# Nanobody mutations against mouse group 10 secretory phospholipase A2

The target was group 10 secretory phospholipase A2 from Mus musculus.

Target sequence: GLLELAGTLDCVGPRSPMAYMNYGCYCGLGGHGEPRDAIDWCCYHHDCCYSRAQDAGCSPKLDRYPWKCMDHHILCGPAENKCQELLCRCDEELAYCLAGTEYHLKYLFFPSILCEKDSPKCN

Starting nanobody, numbered sequentially along the chain: QVQLVESGGGLVQAGGSLRLSCAASGFRVSENLSAWYRQAPGKQRELVAAIDNRGTPQYADFVKGRFTISRGNAKNTVYLQMNSLSVEDTAVYYCATLIVRIPLIGRVYWGQGTQVTVSS

Co-folded model of the target and the binder:
């Protein structure tokens, strides 16, 4: 759920989870268009990961999952079902993806009207 | 009720300094992400600096090294210290805050702005 997403980003991240709540075309609620930079691509792939989990019957924003922060590293599990495993992996991948990125302040609070109508396909 | 009130603008000579203040009410600046924007005559509004809930500052490339964003938690105020000002810094400066009420769900609020004018 969103509680675990915030916690996992806080565990790994070089910056506060709040930095990504309104960033680029994909970091935040929903999205469309071409991702603006490396951070936005991380958020795009995470949106795709949540889409796959939803197709599998999970509730990414609401489902709780067990995890632990160990010295800035995420330890998923032990999972009791496939949703807990899937969602923790989505959030873990995002956290590590974002950790390797440069932050571009010009994409903070980016206007959605500047984002193209078409999106890349999830792979 | 959320309010953001900017102050500290005015006329300053090139090479001078100003300190802008953004007094906040209805929320705690220490728990939210705040930013300074500016809009010069005939230009689009552009982001100048941001400070997150951890107190970590970020700066636009054009102002890095001359400006410092900070906050005073006791006064619930966000500051922008502006040094080595030039005529290109002439603009209306706006405070904005992303206020989070539910984890990872928030809303951006804006102040009314304060004029900064740099003369040669």
């Amino acid at each position: 759920g969103l509680l675990e997403l915030a916690g996992t980003l806080d565990c790994v991240g070089p910056r506060s989870p709040m930095a990504y709540m309104n960033y680029g075309c994909y970091c935040g609620l929903g999205g469309h268009g071409e991702p603006r930079d490396a951070i936005d691509w991380c958020c795009y792939h995470h949106d795709c990961c949540y889409s796959r989990a939803q197709d599998a019957g999970c509730s990414p924003k609401l489902d709780r999952y067990p995890w632990k922060c160990m010295d800035h590293h995420i330890l998923c599990g032990p999972a009791e079902n496939k949703c807990q495993e899937l969602l923790c992996r989505c959030d873990e991948e995002l956290a590590y993806c974002l950790a390797g990125t440069e932050y571009h302040l010009k994409y903070l609070f980016f206007p959605s009207i500047l984002c193209e109508k078409d999106s890349p396909k999830c792979n | 009720q959320v309010q953001l009130v900017e102050s500290g603008g005015g006329l300053v000579q090139a090479g001078g300094s100003l300190r802008l203040s953004c007094a906040a009410s209805g929320f705690r600046v220490s728990e939210n992400l705040s930013a300074w924007y500016r809009q010069a005559p005939g230009k689009q509004r552009e982001l100048v600096a941001a400070i997150d809930n951890r107190g970590t500052p970020q700066y636009a490339d054009f102002v890095k090294g001359r400006f410092t964003i900070s906050r005073g938690n006791a006064k619930n105020t966000v500051y922008l210290q502006m040094n080595s000002l030039s005529v290109e810094d002439t603009a209306v400066y706006y405070c904005a805050t992303l206020i989070v009420r539910i984890p990872l769900i928030g809303r951006v609020y804006w102040g009314q702005g304060t004029q900064v004018t740099v003369s040669s």

All structures and binding effects described here were computed, not measured.

## Candidate 1: Q58F+L104I

We'd expect the Q58F+L104I variant to bind more weakly than the starting design, which served as the reference. In that design, the binder's Q58 in CDR2 rested against target Y103 and L105, while L104 in CDR3 met target L5, A6 and M21.

The variant could not be placed reliably on the target. Either the large aromatic ring or isoleucine's branch near the backbone may have fitted poorly, but their effects could not be separated. Neither mutation was kept.

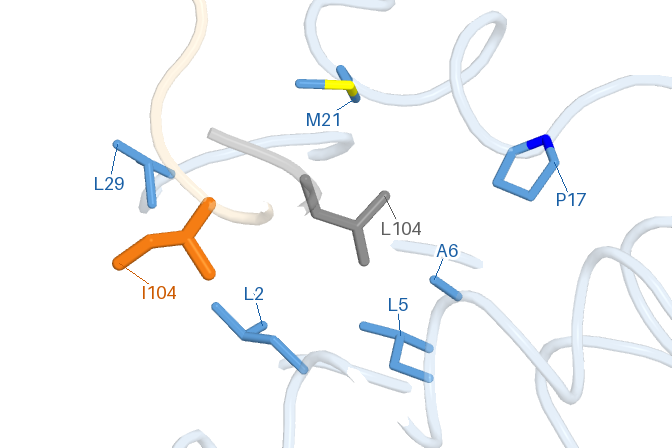
L104I overlaid on the reference's pose, with the old side chain in gray, the new one in orange and target residues, including L5, A6 and M21, in blue. These views use one predicted model apiece and draw its polar contacts as dashes; the discussion ignores those that don't recur across predictions.

## Candidate 2: L98Y+P103Y

In the predictions, L98Y+P103Y looked like a worse binder than the reference. Both positions lie in CDR3, where L98 had packed against target M21 and F109, and P103 had grazed target L2 and L3.

Tyrosine adds bulk and a polar hydroxyl, and replacing proline frees the backbone. With no dependable pose for the variant, the cause stayed unclear, and both mutations were dropped.

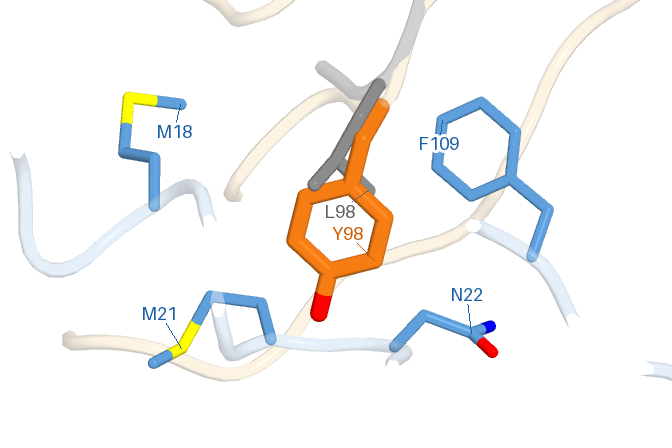
L98Y beside target M18, M21, N22 and F109.

## Candidate 3: A50L

Modelled against the target, A50L gave a loss in affinity and was set aside. The small CDR2 alanine had only brushed target L105 and L108. Leucine might seem a natural partner for those greasy side chains, but no convincing pose emerged. One possibility is that there was too little room for it.

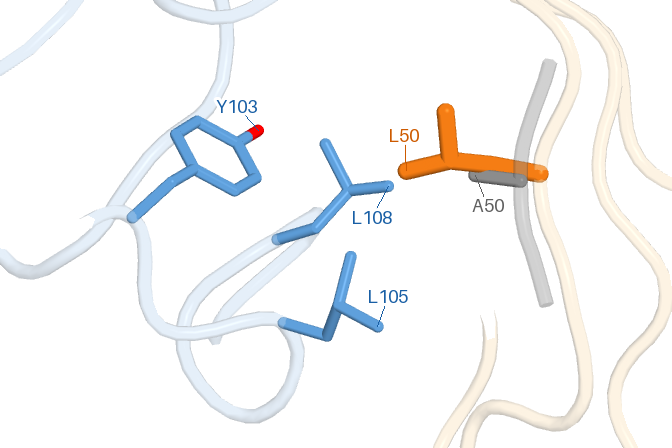
A50L with target Y103, L105 and L108.

## Candidate 4: D52K

The binder next received D52K, and the predicted outcome was a decline in binding. D52, in CDR2, had sat against target S16. Lysine reverses the charge and reaches much farther, either of which could have disturbed this loop, though the variant's placement was too uncertain to tell. The reference kept its aspartate.

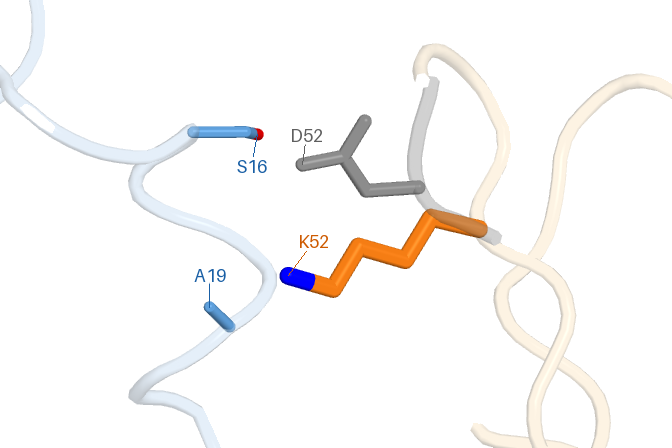
D52K near target S16 and A19.

## Candidate 5: L104M

The L104M variant showed greatly improved binding in the predictions. Methionine kept the CDR3 leucine's contacts with target L5, A6 and M21 and also reached target P17. Elsewhere, binder L33 gained packing against target L108 and F109, and binder A96 against target F109.

A flexible, unbranched side chain probably followed this hydrophobic surface more closely and let the rest of the binder settle. L104M became the reference.

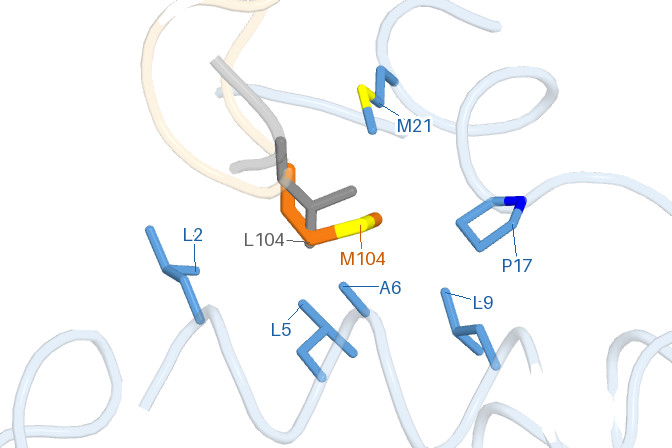
L104M among target L2, L5, A6, L9, P17 and M21.

## Candidate 6: P103N

For P103N, we'd expect binding to be much weaker than the new reference's. In that reference, P103 of CDR3 lay against target L2 and L3, whereas the variant had no trustworthy pose. Proline offers a nonpolar ring and a constrained backbone, and polar, more flexible asparagine may have given up both advantages. The proline stayed.

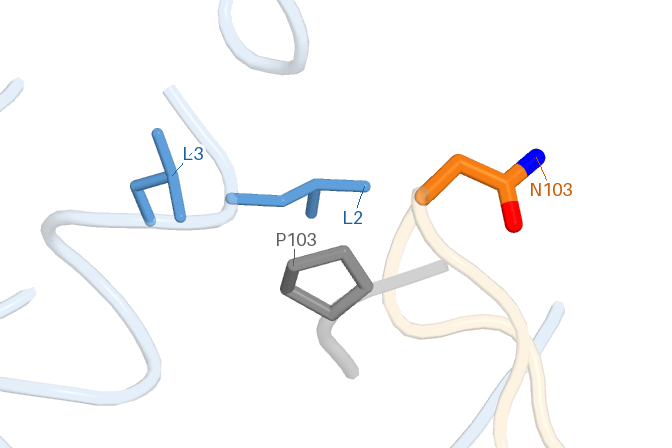
P103N superimposed on the reference's pose, next to target L2 and L3.

## Candidate 7: R54M

As modelled, R54M looked like a poorer binder than the reference and was not kept. R54 in CDR2 had formed a salt bridge with target D10 and leaned on target S16. Methionine made no lasting contact with the target. It is long but uncharged, which suggests that reach alone could not replace arginine's positive tip.

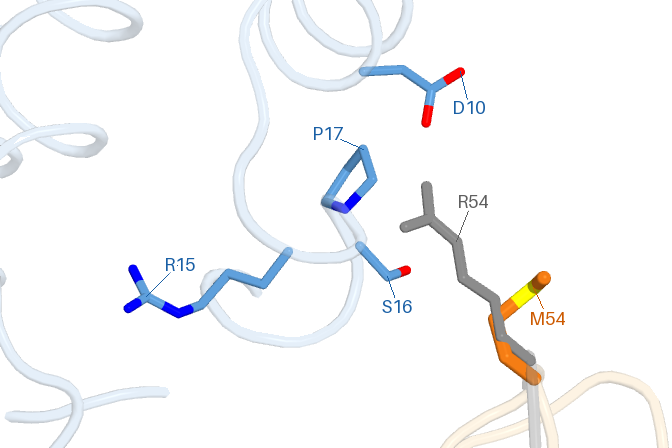
R54M with target D10, R15, S16 and P17.

## Candidate 8: N53F

Set against the target, N53F gave a large loss in predicted affinity. The CDR2 asparagine had hydrogen-bonded to target S16 and packed against target M18. Phenylalanine still touched both, but its ring cannot make that hydrogen bond.

The binder's neighbouring R54 also lost its salt bridge to target D10 and its contact with S16, so the ring appears to have disrupted a small polar network. The mutation was discarded.

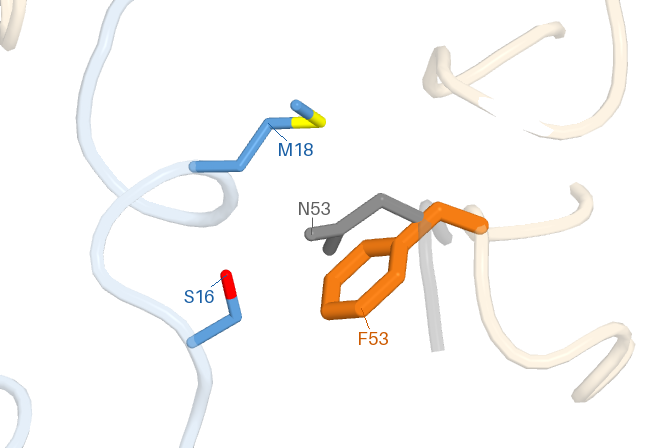
N53F beside target S16 and M18.

## Candidate 9: R54D

With the change R54D, the computed result was a decline in binding. Aspartate held no steady contact where arginine had engaged target D10 and S16. A short, negative side chain cannot form a salt bridge with D10 and may repel it. As with methionine, the missing positive charge was a likely cause, and R54 was retained.

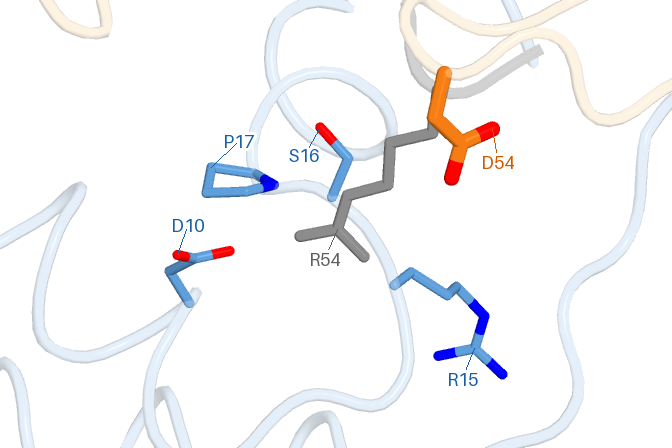
R54D near target D10, R15, S16 and P17.

## Candidate 10: D52T+L98N

The D52T+L98N variant showed sharply reduced predicted binding and was rejected. In CDR2, threonine packed against target S16, which D52 only skimmed in this reference. In CDR3, L98 had contacted target M18, M21 and F109. Asparagine kept F109 and gained a hydrogen bond to target N22, but let go of both methionines.

The new bond plausibly failed to repay the lost hydrophobic packing, although D52T may also have contributed.

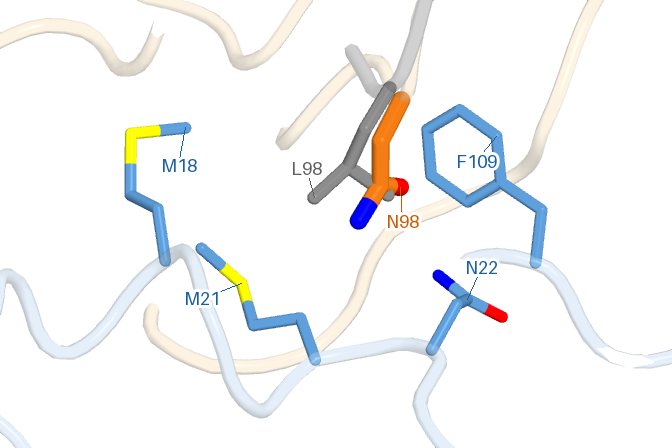
L98N with target M18, M21, N22 and F109.

## Candidate 11: A35G

For A35G, we'd expect binding on par with the reference's. This CDR1 alanine had made only glancing contact with target F109, and glycine made none that persisted. The methyl group apparently added little. The reference remained the L104M design.

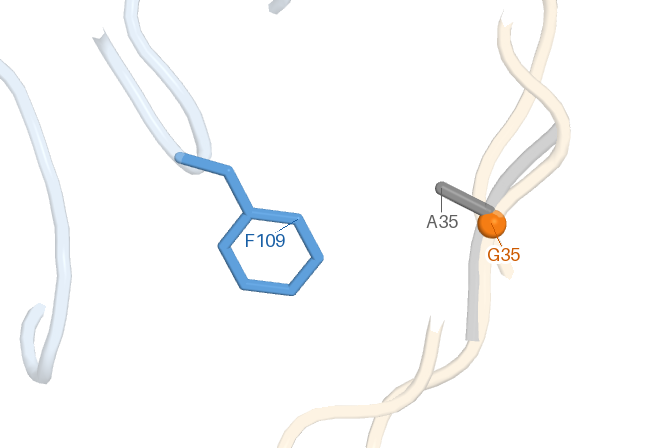
A35G next to target F109.

## Candidate 12: R54I+L98F

The R54I+L98F variant looked like a far worse binder than the reference in the predictions, and neither mutation went forward. Its position on the target was uncertain, so any explanation rests on the old contacts. Isoleucine cannot reproduce R54's salt bridge to target D10, and a rigid phenylalanine may not fit where L98 met target M18, M21 and F109. Each mutation's share was unknown.

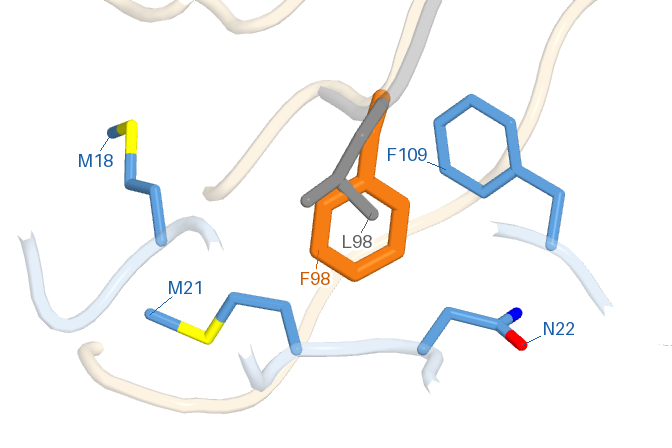
L98F among target M18, M21, N22 and F109.

## Candidate 13: L33D+L98N

Evaluated against the target, L33D+L98N gave a steep loss in computed affinity. L33 in CDR1 had touched target M18, L108 and F109, of which aspartate kept only F109. Binder N98 again traded target M18 and M21 for a hydrogen bond to N22.

The changes spread. Binder A35 gained packing with target F109, binder Y37 a hydrogen bond to that residue's backbone, and binder Q44 a contact with target L114. Meanwhile, binder N53 lost its hydrogen bond to target S16, and R54 let go of target D10 and S16. Polar groups on a hydrophobic patch may have shifted the whole binder. The pair was dropped.

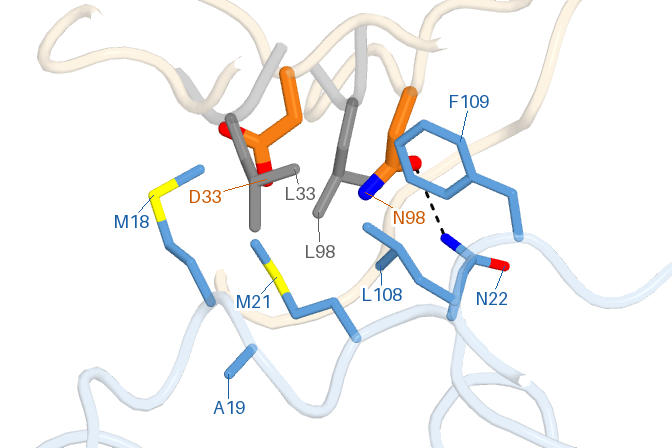
L33D and L98N with target M18, A19, M21, N22, L108 and F109.

## Candidate 14: R54E+P103I

The binder was changed by R54E+P103I, and the predicted outcome was a severe decline. Glutamate made no stable contact in place of R54's hold on target D10 and S16, and binder N53 lost its hydrogen bond to S16. Isoleucine kept P103's contacts with target L2 and L3 and added A6.

Placing a negative charge near D10 probably hurt, though losing proline's stiffness could have mattered too. Neither mutation was adopted.

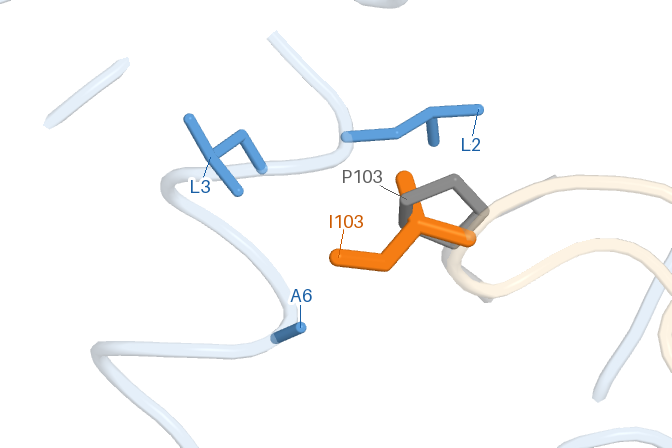
P103I beside target L2, L3 and A6.

## Candidate 15: V100K

The V100K variant showed improved binding in the predictions. This CDR3 valine had packed against target M18 and M21, while lysine kept only M21, so the contacts did not explain the gain. Lysine can lay its carbon chain on a hydrophobic surface while leaving its charge in water, which may have suited this spot. The reference now carried V100K+L104M.

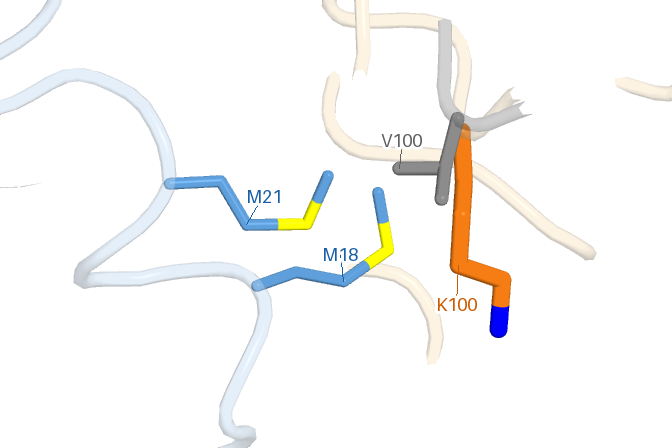
V100K with target M18 and M21.

## Candidate 16: N53D+I99V

We'd expect N53D+I99V to bind more strongly than the reference. Aspartate, close to asparagine in size and shape, preserved the CDR2 hydrogen bond to target S16 and the packing against target M18. At position 99 in CDR3, neither isoleucine nor valine consistently touched the target.

A charged acceptor might have strengthened the hydrogen bond, or valine might have helped shape the loop, but neither was tested alone. Both joined the reference.

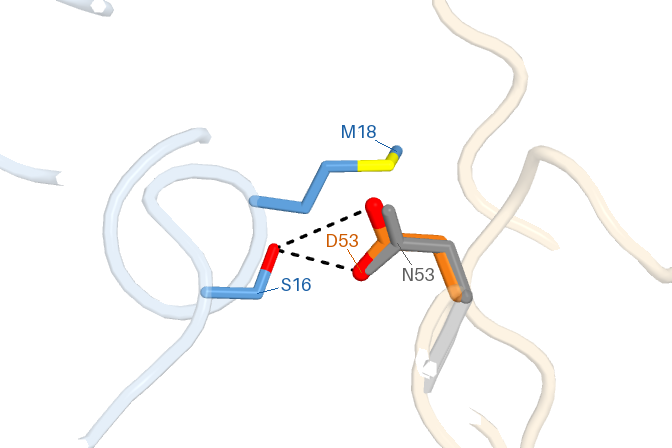
N53D next to target S16 and M18.

## Candidate 17: D52T+M104W

As modelled, D52T+M104W looked like a much worse binder than the reference. At binder position 52, both residues only grazed target S16. M104 had nestled against target L5, A6, L9, P17 and M21, and tryptophan lost A6 while adding L2 and Y20.

A wider footprint need not mean a better fit, and the rigid ring may have sat awkwardly. However, D52T had also been part of an earlier large loss, so it could not be cleared. Both were left out.

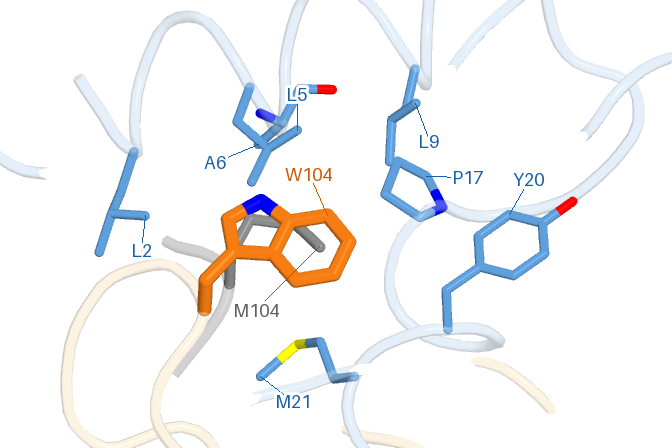
M104W among target L2, L5, A6, L9, P17, Y20 and M21.

## Candidate 18: Y59W+I105V

Assessed against the target, Y59W+I105V gave essentially no change in predicted affinity. In CDR2, tryptophan brushed target L105 as lightly as tyrosine had. In CDR3, the binder's I105 had packed against target L2, while the shorter valine only skimmed target L2 and M21. Both conservative swaps seemed tolerated, unless their effects cancelled, and the reference stood.

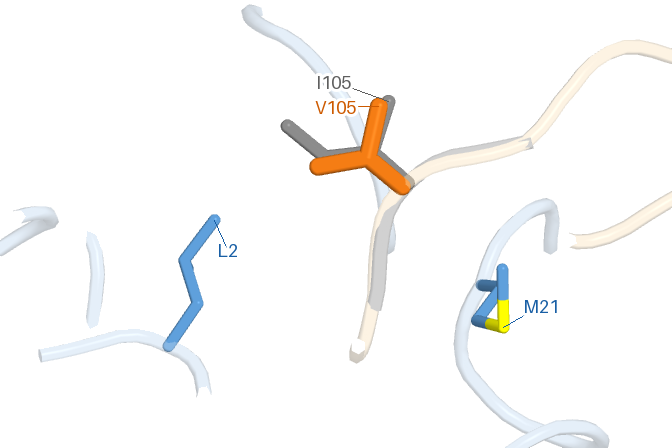
I105V near target L2 and M21.

## The best design: N53D+I99V+V100K+L104M

Candidate 16 ranked highest overall. It was predicted to bind far better than the starting design, and its interface was modelled with confidence.

Final sequence: QVQLVESGGGLVQAGGSLRLSCAASGFRVSENLSAWYRQAPGKQRELVAAIDDRGTPQYADFVKGRFTISRGNAKNTVYLQMNSLSVEDTAVYYCATLVKRIPMIGRVYWGQGTQVTVSS

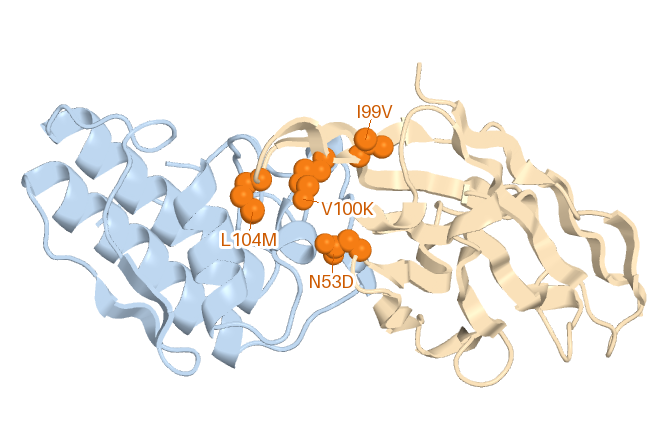
The whole final complex, with the target in pale blue, the binder in pale orange and the side chains of N53D, I99V, V100K and L104M as orange spheres.

## What this target wants from a binder

The predictions favored close hydrophobic packing on the helices near the target's N-terminus. Binder M104 lay against target L5, A6, L9, P17 and M21, and this flexible methionine was the only single mutation to bring a large gain. Beside it, binder P103 covered target L2 and L3, and I105 also met L2. At binder position 100, against target M21, lysine was preferred to valine.

They also favored nonpolar side chains around target F109. Binder L33 and L98 linked that residue to target M18, with binder Y37, A96 and V108 gathered around it. In the framework, Y37 also hydrogen-bonded to the backbone of target L108, and L47 rested on target L105 and L108.

In CDR2, the preference was polar: a compact hydrogen-bonding residue such as aspartate or asparagine at 53 for target S16, and arginine at 54 for target D10.

The predictions argued against removing that positive charge, and against phenylalanine at 53, leucine at 50, lysine at 52 or asparagine at 103. Aspartate at 33, polar or aromatic residues at 98, and isoleucine or tryptophan at 104 also appeared in weaker candidates, but only alongside other mutations, so those warnings are less certain.